Questions for a minibinder against Toxin

The target is Toxin, from Alphaproteobacteria; the chain used here may be one domain of it.

Target sequence: MNYRLSAKAEADLIQIYIDGVQDFGVAQAETYQDKIDQTIELIAENPEMARLRDEITPPVRIHPVHAHVIIYLVDDNRMVRILRVRHGRENWPENPIG
Starting binder sequence: QSVAMRRRRLRQILRAIRISRRKLRKQLKAAKSKAIRKKIRLKLRRLRAARKVVRAQLRALPGGGGEEEEEEEDEDEEEEED

Structure prediction before any mutation:
């Protein structure tokens, strides 16, 4: 029914907010947080919309949102687990869960 | 790179968080939808966590950071989703 954020994903969102306030101001940082939250909700409604990437170790699902990628899995109960929200310029394919 | 510049930036972020939390608390009091209230509480929880991170960074600066501020936040911590 819903989704869960890992502790690392929570920390990712917090750092994205802090960086956004510094770089672009509060209004844009809040808008960006809303966009990420909306995208996570879309993923939760359509858990398998992104294919499982077997070429990545461990295999994960990836959904882009602006400058970031949402890295997630769907467990056996069809619960969406948001593992990380990482910047697209990071080398996340080498260590997606970090 | 200067400690003074970094301290100023961190205090600016704390000020922004304080203003945003105040606005969200007003919105929470007015909201009647369970779904809307849940979204507002998530935003407040995230801002509270961001405040803790920024306060810790301030405390780690040479010469000590700003005084810790006690704020009323019990309401946004106590509501649970089913």
């Amino acid at each position: 029914m819903n989704y869960r954020l890992s502790a690392k994903a929570e920390a990712d969102l917090i750092q994205i907010y802090i960086d956004g306030v510094q770089d672009f101001g509060v209004a844009q940082a809040e808008t960006y947080q809303d966009k990420i939250d909306q995208t996570i909700e879309l993923i939760a409604e359509n858990p398998e919309m992104a294919r499982l990437r077997d070429e990545i170790t461990p295999p994960v699902r990836i959904h882009p949102v602006h400058a970031h990628v949402i890295i997630y899995l769907v467990d056996d109960n069809r619960m969406v687990r948001i593992l990380r929200v990482r910047h697209g310029r990071e080398n996340w394919p080498e260590n997606p869960i970090g | 790179q200067s400690v003074a510049m970094r301290r100023r930036r961190l205090r600016q972020i704390l000020r922004a968080i304080r203003i945003s939390r105040r606005k969200l608390r007003k919105q929470l009091k007015a909201a009647k939808s369970k779904a809307i209230r849940k979204k507002i509480r998530l935003k407040l929880r995230r801002l509270r966590a961001a405040r803790k991170v920024v306060r810790a960074q301030l405390r780690a600066l040479p010469g000590g950071g700003g005084e810790e501020e006690e704020e009323e936040e019990d309401e946004d911590e106590e509501e649970e989703e089913d």

Every structure and every binding outcome discussed here comes from computation; none has been measured at the bench.

What happens when three side chains on the binder's helix 2 are enlarged together? The first step makes K39R, A50F and V53F. In the starting design, Lys39 forms a salt bridge with the target's Glu41, Ala50 packs against the target's Tyr17 and Ile18, and Val53 rests on Ile18.

Prediction: the triple mutant is expected to be a much weaker binder, so the starting design remains the working design. The model no longer finds a dependable placement for the binder, so there are no new contacts to read. Two bulky Phe rings may be too large for the space beside Tyr17 and Ile18, but the step cannot say which mutation does the harm.

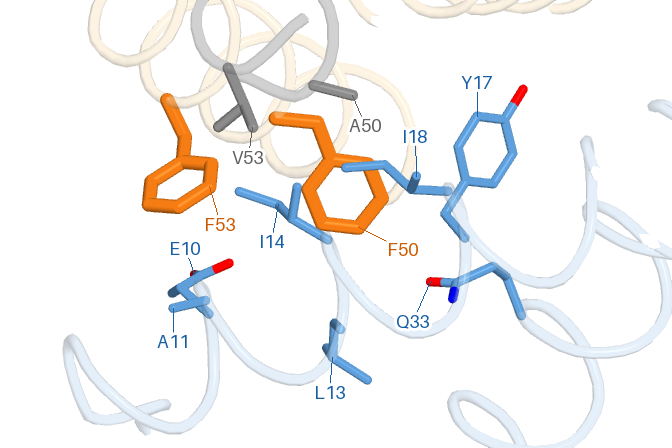
A50F and V53F near the target's Ile14, Tyr17 and Ile18, with old side chains in gray, new ones in orange and target residues in blue. Throughout, dashed lines are the polar contacts of just the one model drawn; the discussion ignores those that don't recur across predictions.

Now turn to helix 1, where Ile13 packs on the target's Val21 and Gln22. Does a smaller, partly polar residue serve better there? The mutation is I13T, made alone.

Prediction: the predicted effect is positive, and I13T is carried forward into the working design. Thr13 now hydrogen-bonds to the target's Gln22. A likely reason is that a polar side chain suits a polar neighbor better than a purely greasy one does.

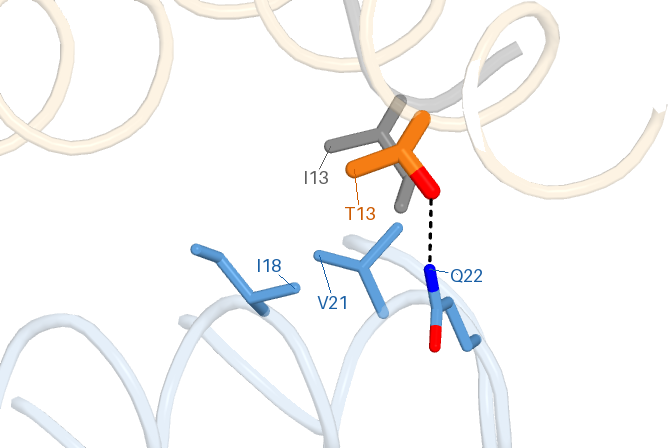
I13T beside the target's Ile18, Val21 and Gln22.

Further along helix 1, Ser20 hydrogen-bonds to the target's Glu30. What if that small polar residue becomes a larger hydrophobic one, through S20L?

Prediction: the modelled interaction gets much weaker, and Ser20 stays. Leu20 packs on the target's Val26 but has no way to hydrogen-bond to Glu30. The greasy contact probably doesn't make up for leaving a charged residue without its polar partner.

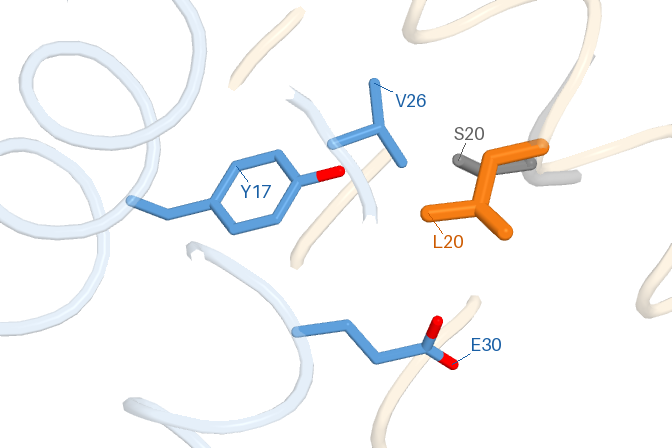
S20L near the target's Tyr17, Val26 and Glu30.

Ala50 on helix 2 packs on the target's Ile18. The neighborhood is hydrophobic, so would a bigger hydrophobic side chain fill it better? This step tests A50L by itself.

Prediction: a large negative effect; the mutation is dropped. The binder's position on the target is no longer predicted with any certainty. Since only one residue changes, the result points to position 50 itself, and the likeliest problem is size: Leu may need more room than Ala's site offers.

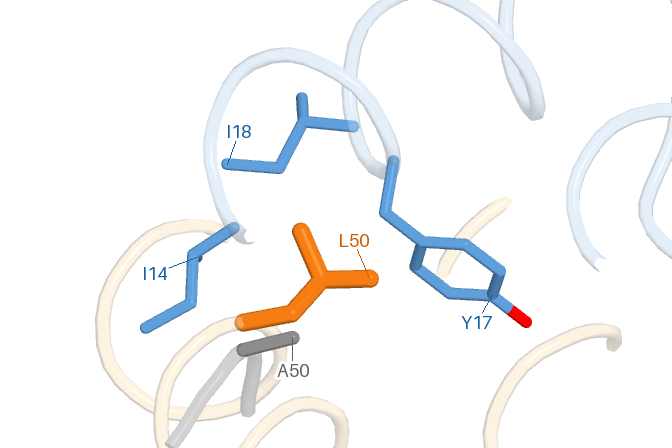
A50L near the target's Ile14, Tyr17 and Ile18.

One residue earlier, Ala49 packs on the target's Ile14. Can this position take a long, positively charged side chain, as in A49R?

Prediction: the predicted effect is close to neutral, and the working design keeps Ala49. Arg49 still packs on Ile14 and adds a salt bridge with the target's Glu10. The new charge pair is sensible chemistry, yet it seems to add little overall.

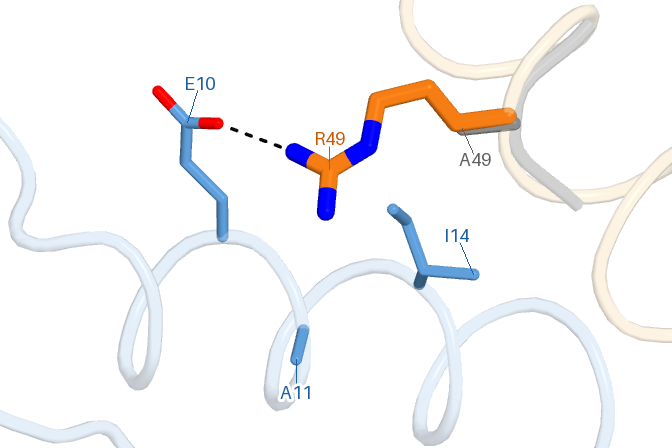
A49R near the target's Glu10, Ala11 and Ile14.

What do three changes across both helices do: S20D, R46M and L47F? Before them, Ser20 hydrogen-bonds to the target's Glu30, Arg46 forms a salt bridge with the target's Asp37, and Leu47 packs on the target's Tyr17.

Prediction: the triple mutant is expected to be a far weaker binder, and none of it is kept. Asp20 hydrogen-bonds to Tyr17 but sits close to Glu30, which carries the same charge. Met46 packs on the target's Leu13 without the salt bridge to Asp37, while Phe47 still packs on Tyr17. Charge is the probable trouble, through repulsion at Glu30, a missing partner for Asp37, or both; the mutations are not separated.

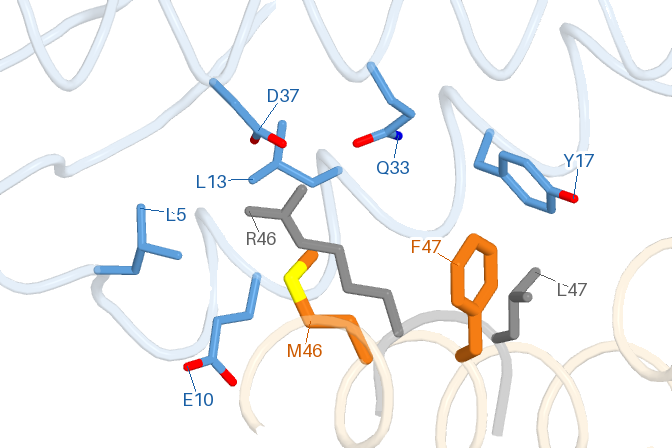
R46M and L47F near the target's Leu13, Tyr17, Gln33 and Asp37.

Next come L10K on helix 1 with K43R and R46Q on helix 2. Leu10 makes only slight contact with the target's Gln22, Lys43 forms a salt bridge with Asp34, and Arg46 forms one with Asp37. Which matters more here, keeping a charge or removing one?

Prediction: the modelled interaction weakens greatly, and the working design is unchanged. No reliable arrangement of the two proteins emerges, so the contacts cannot explain the result. K43R preserves positive charge whereas R46Q removes it, which makes the loss opposite Asp37 a reasonable suspect, though not a proven one.

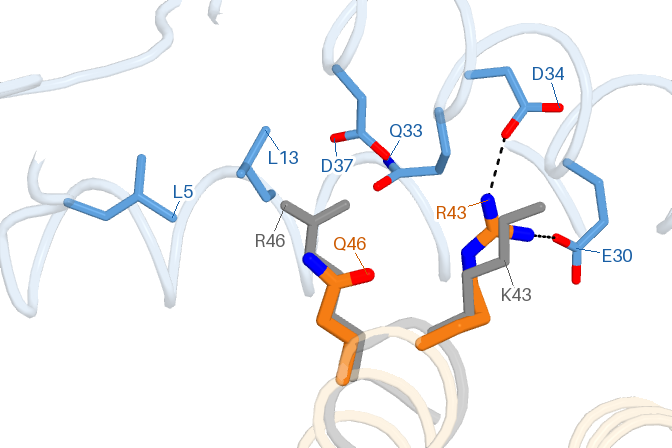
R46Q and K43R near the target's Glu30, Gln33, Asp34 and Asp37.

Is the salt bridge from Lys43 to the target's Asp34 essential? K43T, made alone on helix 2, removes the positive charge and leaves a short polar side chain.

Prediction: hardly any change in binding is expected, and Lys43 is retained. Thr43 packs on and hydrogen-bonds to the target's Glu30, while the binder's Ser20 loses its own hydrogen bond there. Meanwhile the binder's Lys39 gains salt bridges with Glu30 and Asp34. That nearby positive charge may compensate for the one removed.

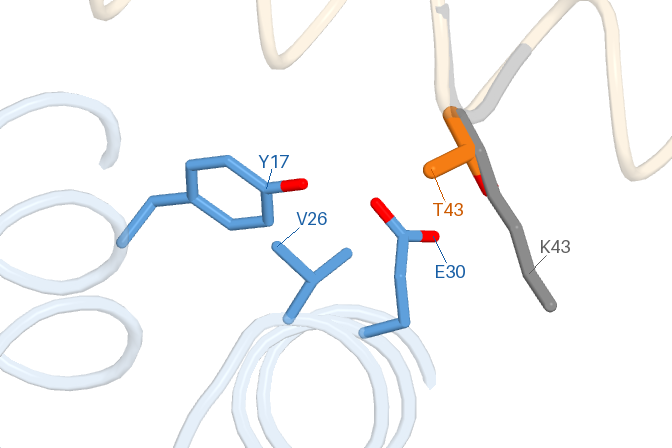
K43T near the target's Tyr17, Val26 and Glu30, with the old binder laid onto the new pose.

Can a broad aromatic ring replace Arg46, which pairs with the target's Asp37? This step makes R46W together with K38F and Q57N, all on helix 2. Lys38 has no steady contact with the target, and Gln57 only grazes the target's Gln15.

Prediction: the predicted effect is strongly negative, and all three mutations are set aside. Trp46 packs on the target's Leu13, Ile14, Tyr17 and Gln33, but the salt bridge to Asp37 is gone. Phe38 and Asn57 make no steady contact. An aromatic surface probably cannot stand in for positive charge beside Asp37, although the step does not isolate R46W.

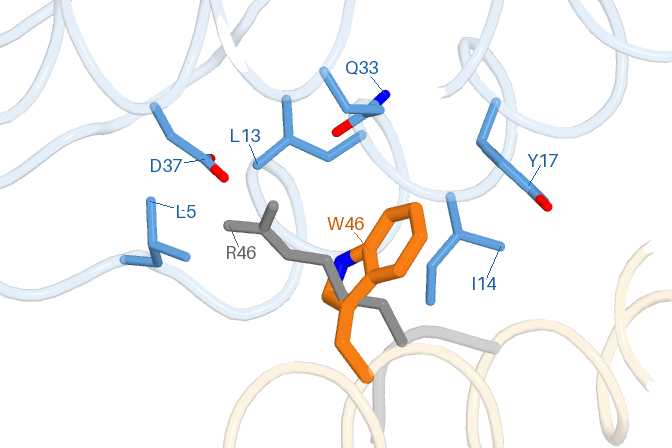
R46W near the target's Leu13, Ile14, Tyr17, Gln33 and Asp37.

Consider a mixed set: R9Q on helix 1, with L47G and V54L on helix 2. Arg9 brushes the target's Gln22, Leu47 packs on Tyr17, and Val54 packs on Ile18. Does the set help, given that one mutation removes a whole side chain?

Prediction: the triple mutant is expected to be a much stronger binder, and all three mutations join I13T in the working design. Gln9 packs on Gln22, Leu54 keeps its packing on Ile18, and Gly47 has only a slight contact with Tyr17. Elsewhere, the binder's Ile17 gains packing on Val21 and its Arg46 on Ile14. Leu54's extra hydrophobic surface may contribute, but the gain belongs to the set, not to any one member.

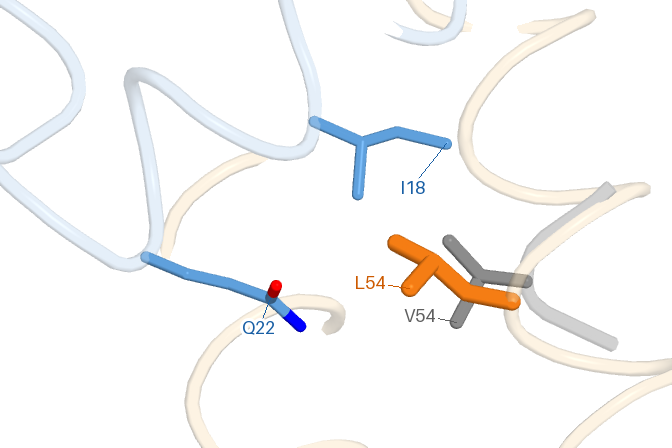
V54L near the target's Ile18 and Gln22.

If polar residues suit the start of helix 1, are they interchangeable? The mutations are R6K, Q9R and T13N. Arg6 grazes the target's Gln22, Gln9 packs on it, and Thr13 both packs on and hydrogen-bonds to it, while also packing on Val21.

Prediction: the modelled interaction gets weaker, and the working design stands. Asn13's side chain hydrogen-bonds to the backbone of Val21 instead of to Gln22. Arg9 has only a slight contact with Gln22, and Lys6 has none that is steady. The binder's Ile17 and Leu54 also lose packing. Weaker engagement of Gln22 is a plausible cause, shared among the three mutations.

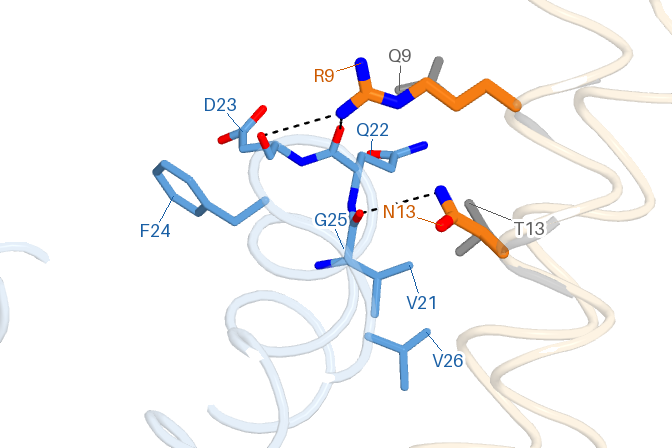
T13N and Q9R near the target's Val21, Gln22 and Val26, with the old binder laid onto the new pose.

How particular is the interface about the shape of a hydrophobic side chain? I17M and L54I test this, along with R6K. Ile17 packs on the target's Tyr17 and Val21, Leu54 packs on Ile18, and Arg6 touches Gln22 only lightly.

Prediction: the predicted effect is roughly nil, so the working design does not change. Met17 keeps both contacts and adds Ile18, Ile54 still packs on Ile18, and Lys6 makes no steady contact. The swaps at 17 and 54 preserve hydrophobic character, which probably explains the small effect.

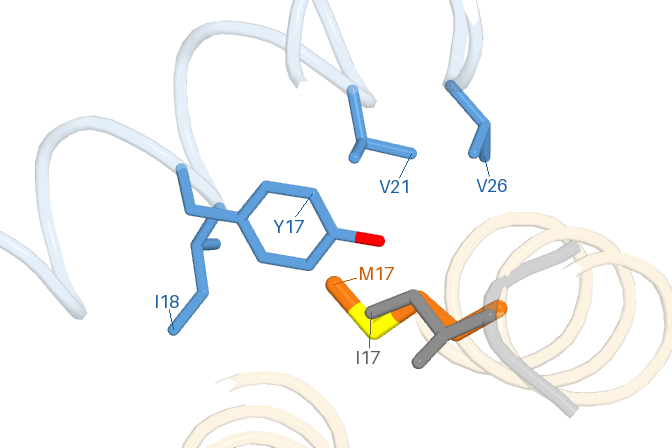
I17M near the target's Tyr17, Ile18, Val21 and Val26.

What does Arg6 contribute on its own, with its faint contact to the target's Gln22? R6H replaces it with a smaller ring-bearing side chain.

Prediction: binding is expected to stay about as it is, and Arg6 remains. His6 has no steady contact with the target. A residue that touches so little probably has little to lose.

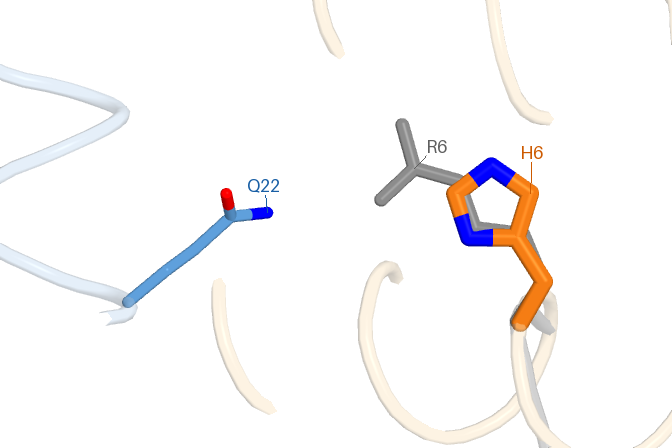
R6H near the target's Gln22.

Suppose helix 2 gives up two positive charges at once, through K43V and R46G, alongside L42V. Leu42 lightly touches the target's Asp37. Lys43 forms a salt bridge with Asp34. Arg46 packs on Ile14, hydrogen-bonds to Gln33 and forms a salt bridge with Asp37.

Prediction: a far weaker binder is expected, and the mutations are rejected. Val42 packs on Asp37, Val43 packs on Glu30, and Gly46 barely reaches Tyr17 and Gln33. The binder's Lys39 does gain a salt bridge with Asp34. Losing positive charge near the target's acidic residues is the likely cost, with the share of each mutation unknown.

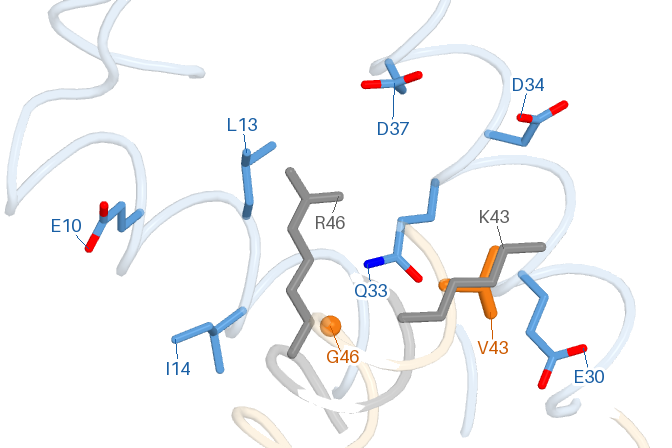
R46G and K43V near the target's Glu30, Gln33, Asp34 and Asp37.

Would an aromatic ring do better at position 17 of helix 1? Ile17 packs on the target's Tyr17 and Val21, and I17F is the only mutation.

Prediction: no clear gain or loss appears, and Ile17 is kept. Phe17 packs on Tyr17, Ile18 and Val21, but the binder's Ala50 loses its packing on Tyr17. Both the old and new side chains are hydrophobic, which fits a site that tolerates either.

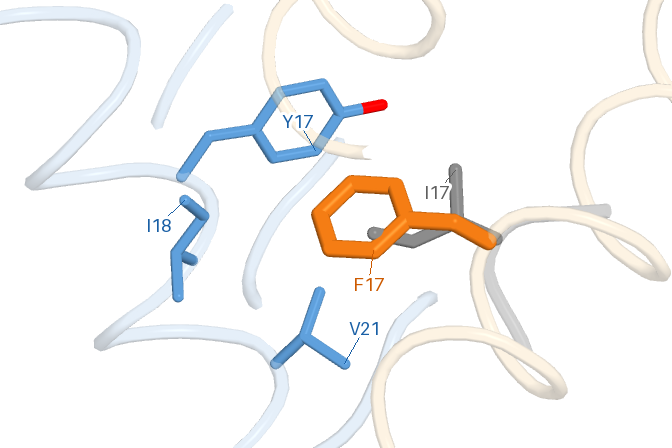
I17F near the target's Tyr17, Ile18 and Val21.

Can Tyr, which is aromatic and can also hydrogen-bond, replace Arg46? R46Y arrives with A49K and A50V on helix 2. Arg46 contacts the target's Ile14, Gln33 and Asp37, Ala49 packs on Ile14, and Ala50 packs on Tyr17 and Ile18.

Prediction: the predicted effect is negative, and the working design is retained. Tyr46 packs on Ile14, Tyr17 and Gln33 and keeps a hydrogen bond to Gln33, but it has no salt bridge with Asp37. Lys49 pairs with Glu10, and Val50 keeps Ala50's contacts. The missing charge at 46 and the added bulk at 50 are both possible causes.

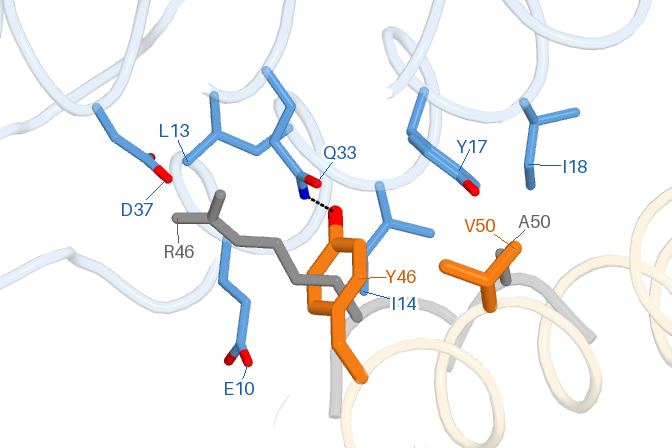
R46Y and A50V near the target's Ile14, Tyr17, Ile18, Gln33 and Asp37.

Finally for this region, can sparsely used positions do more work? Ala16 on helix 1 lightly touches the target's Val21 and Val26, Ala49 packs on Ile14, and Leu54 packs on Ile18. The mutations are A16E, A49L and L54V.

Prediction: the modelled interaction is essentially unchanged, and the mutations are not adopted. Glu16 packs on Val21 and Val26, and its side chain hydrogen-bonds to the backbone of Val26. Leu49 packs on Glu10 and Ile14, and Val54 stays on Ile18. The binder's Ile17, however, loses its packing on Val21. The contacts do not show clearly why the additions bring no net gain.

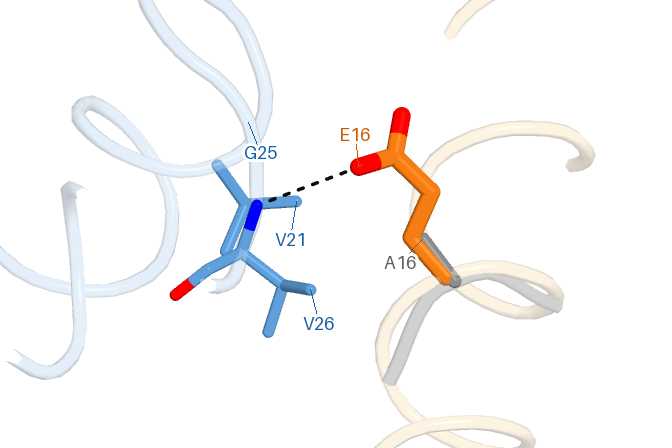
A16E near the target's Val21, Gly25 and Val26.

The overall best is therefore the working design that carries I13T, R9Q, L47G and V54L, predicted to bind far more strongly than the start.

Final binder sequence: QSVAMRRRQLRQTLRAIRISRRKLRKQLKAAKSKAIRKKIRLKLRRGRAARKVLRAQLRALPGGGGEEEEEEEDEDEEEEED

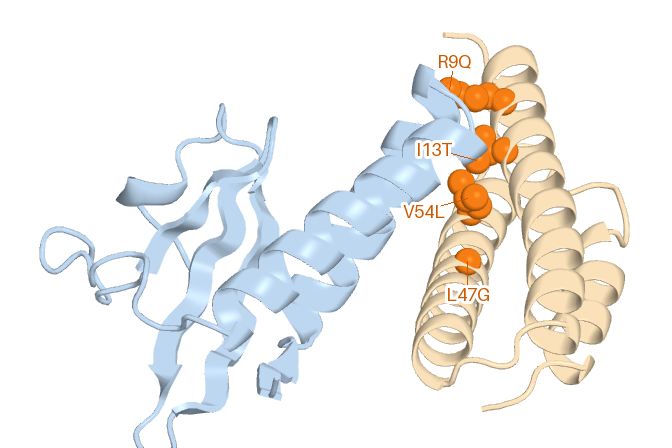
The whole final complex, with the target in pale blue, the binder in pale orange and the side chains that differ from the start as orange spheres.

What does this target want from a binder? The predictions favor two helices with distinct duties. On helix 1, position 13 favors Thr, which can meet the target's Gln22, over Ile; Asn looks less suitable, but was tried only in company. Position 20 favors small, polar Ser near Glu30: Leu alone is costly, and Asp appears in a poor combination. Position 17 needs a hydrophobic side chain, and Ile, Met and Phe all seem acceptable.

On helix 2, position 50 favors Ala. Leu alone is strongly disfavored, and the larger Phe and Val appear only in losing sets. Position 46 favors Arg, which can pair with Asp37; Met, Gln, Trp, Gly and Tyr all accompany weaker predictions, though never as single mutations. Position 54 suits a hydrophobic residue against Ile18, with Leu, Ile and Val all plausible. Position 49 is forgiving, and Lys43 can become Thr at little predicted cost, perhaps because Lys39 lies nearby.

The things to avoid are bulk at position 50, negative charge beside Glu30, and the loss of positive charge opposite Asp37. More contacts do not guarantee a stronger prediction: Trp46 touches many residues and still belongs to a much weaker design.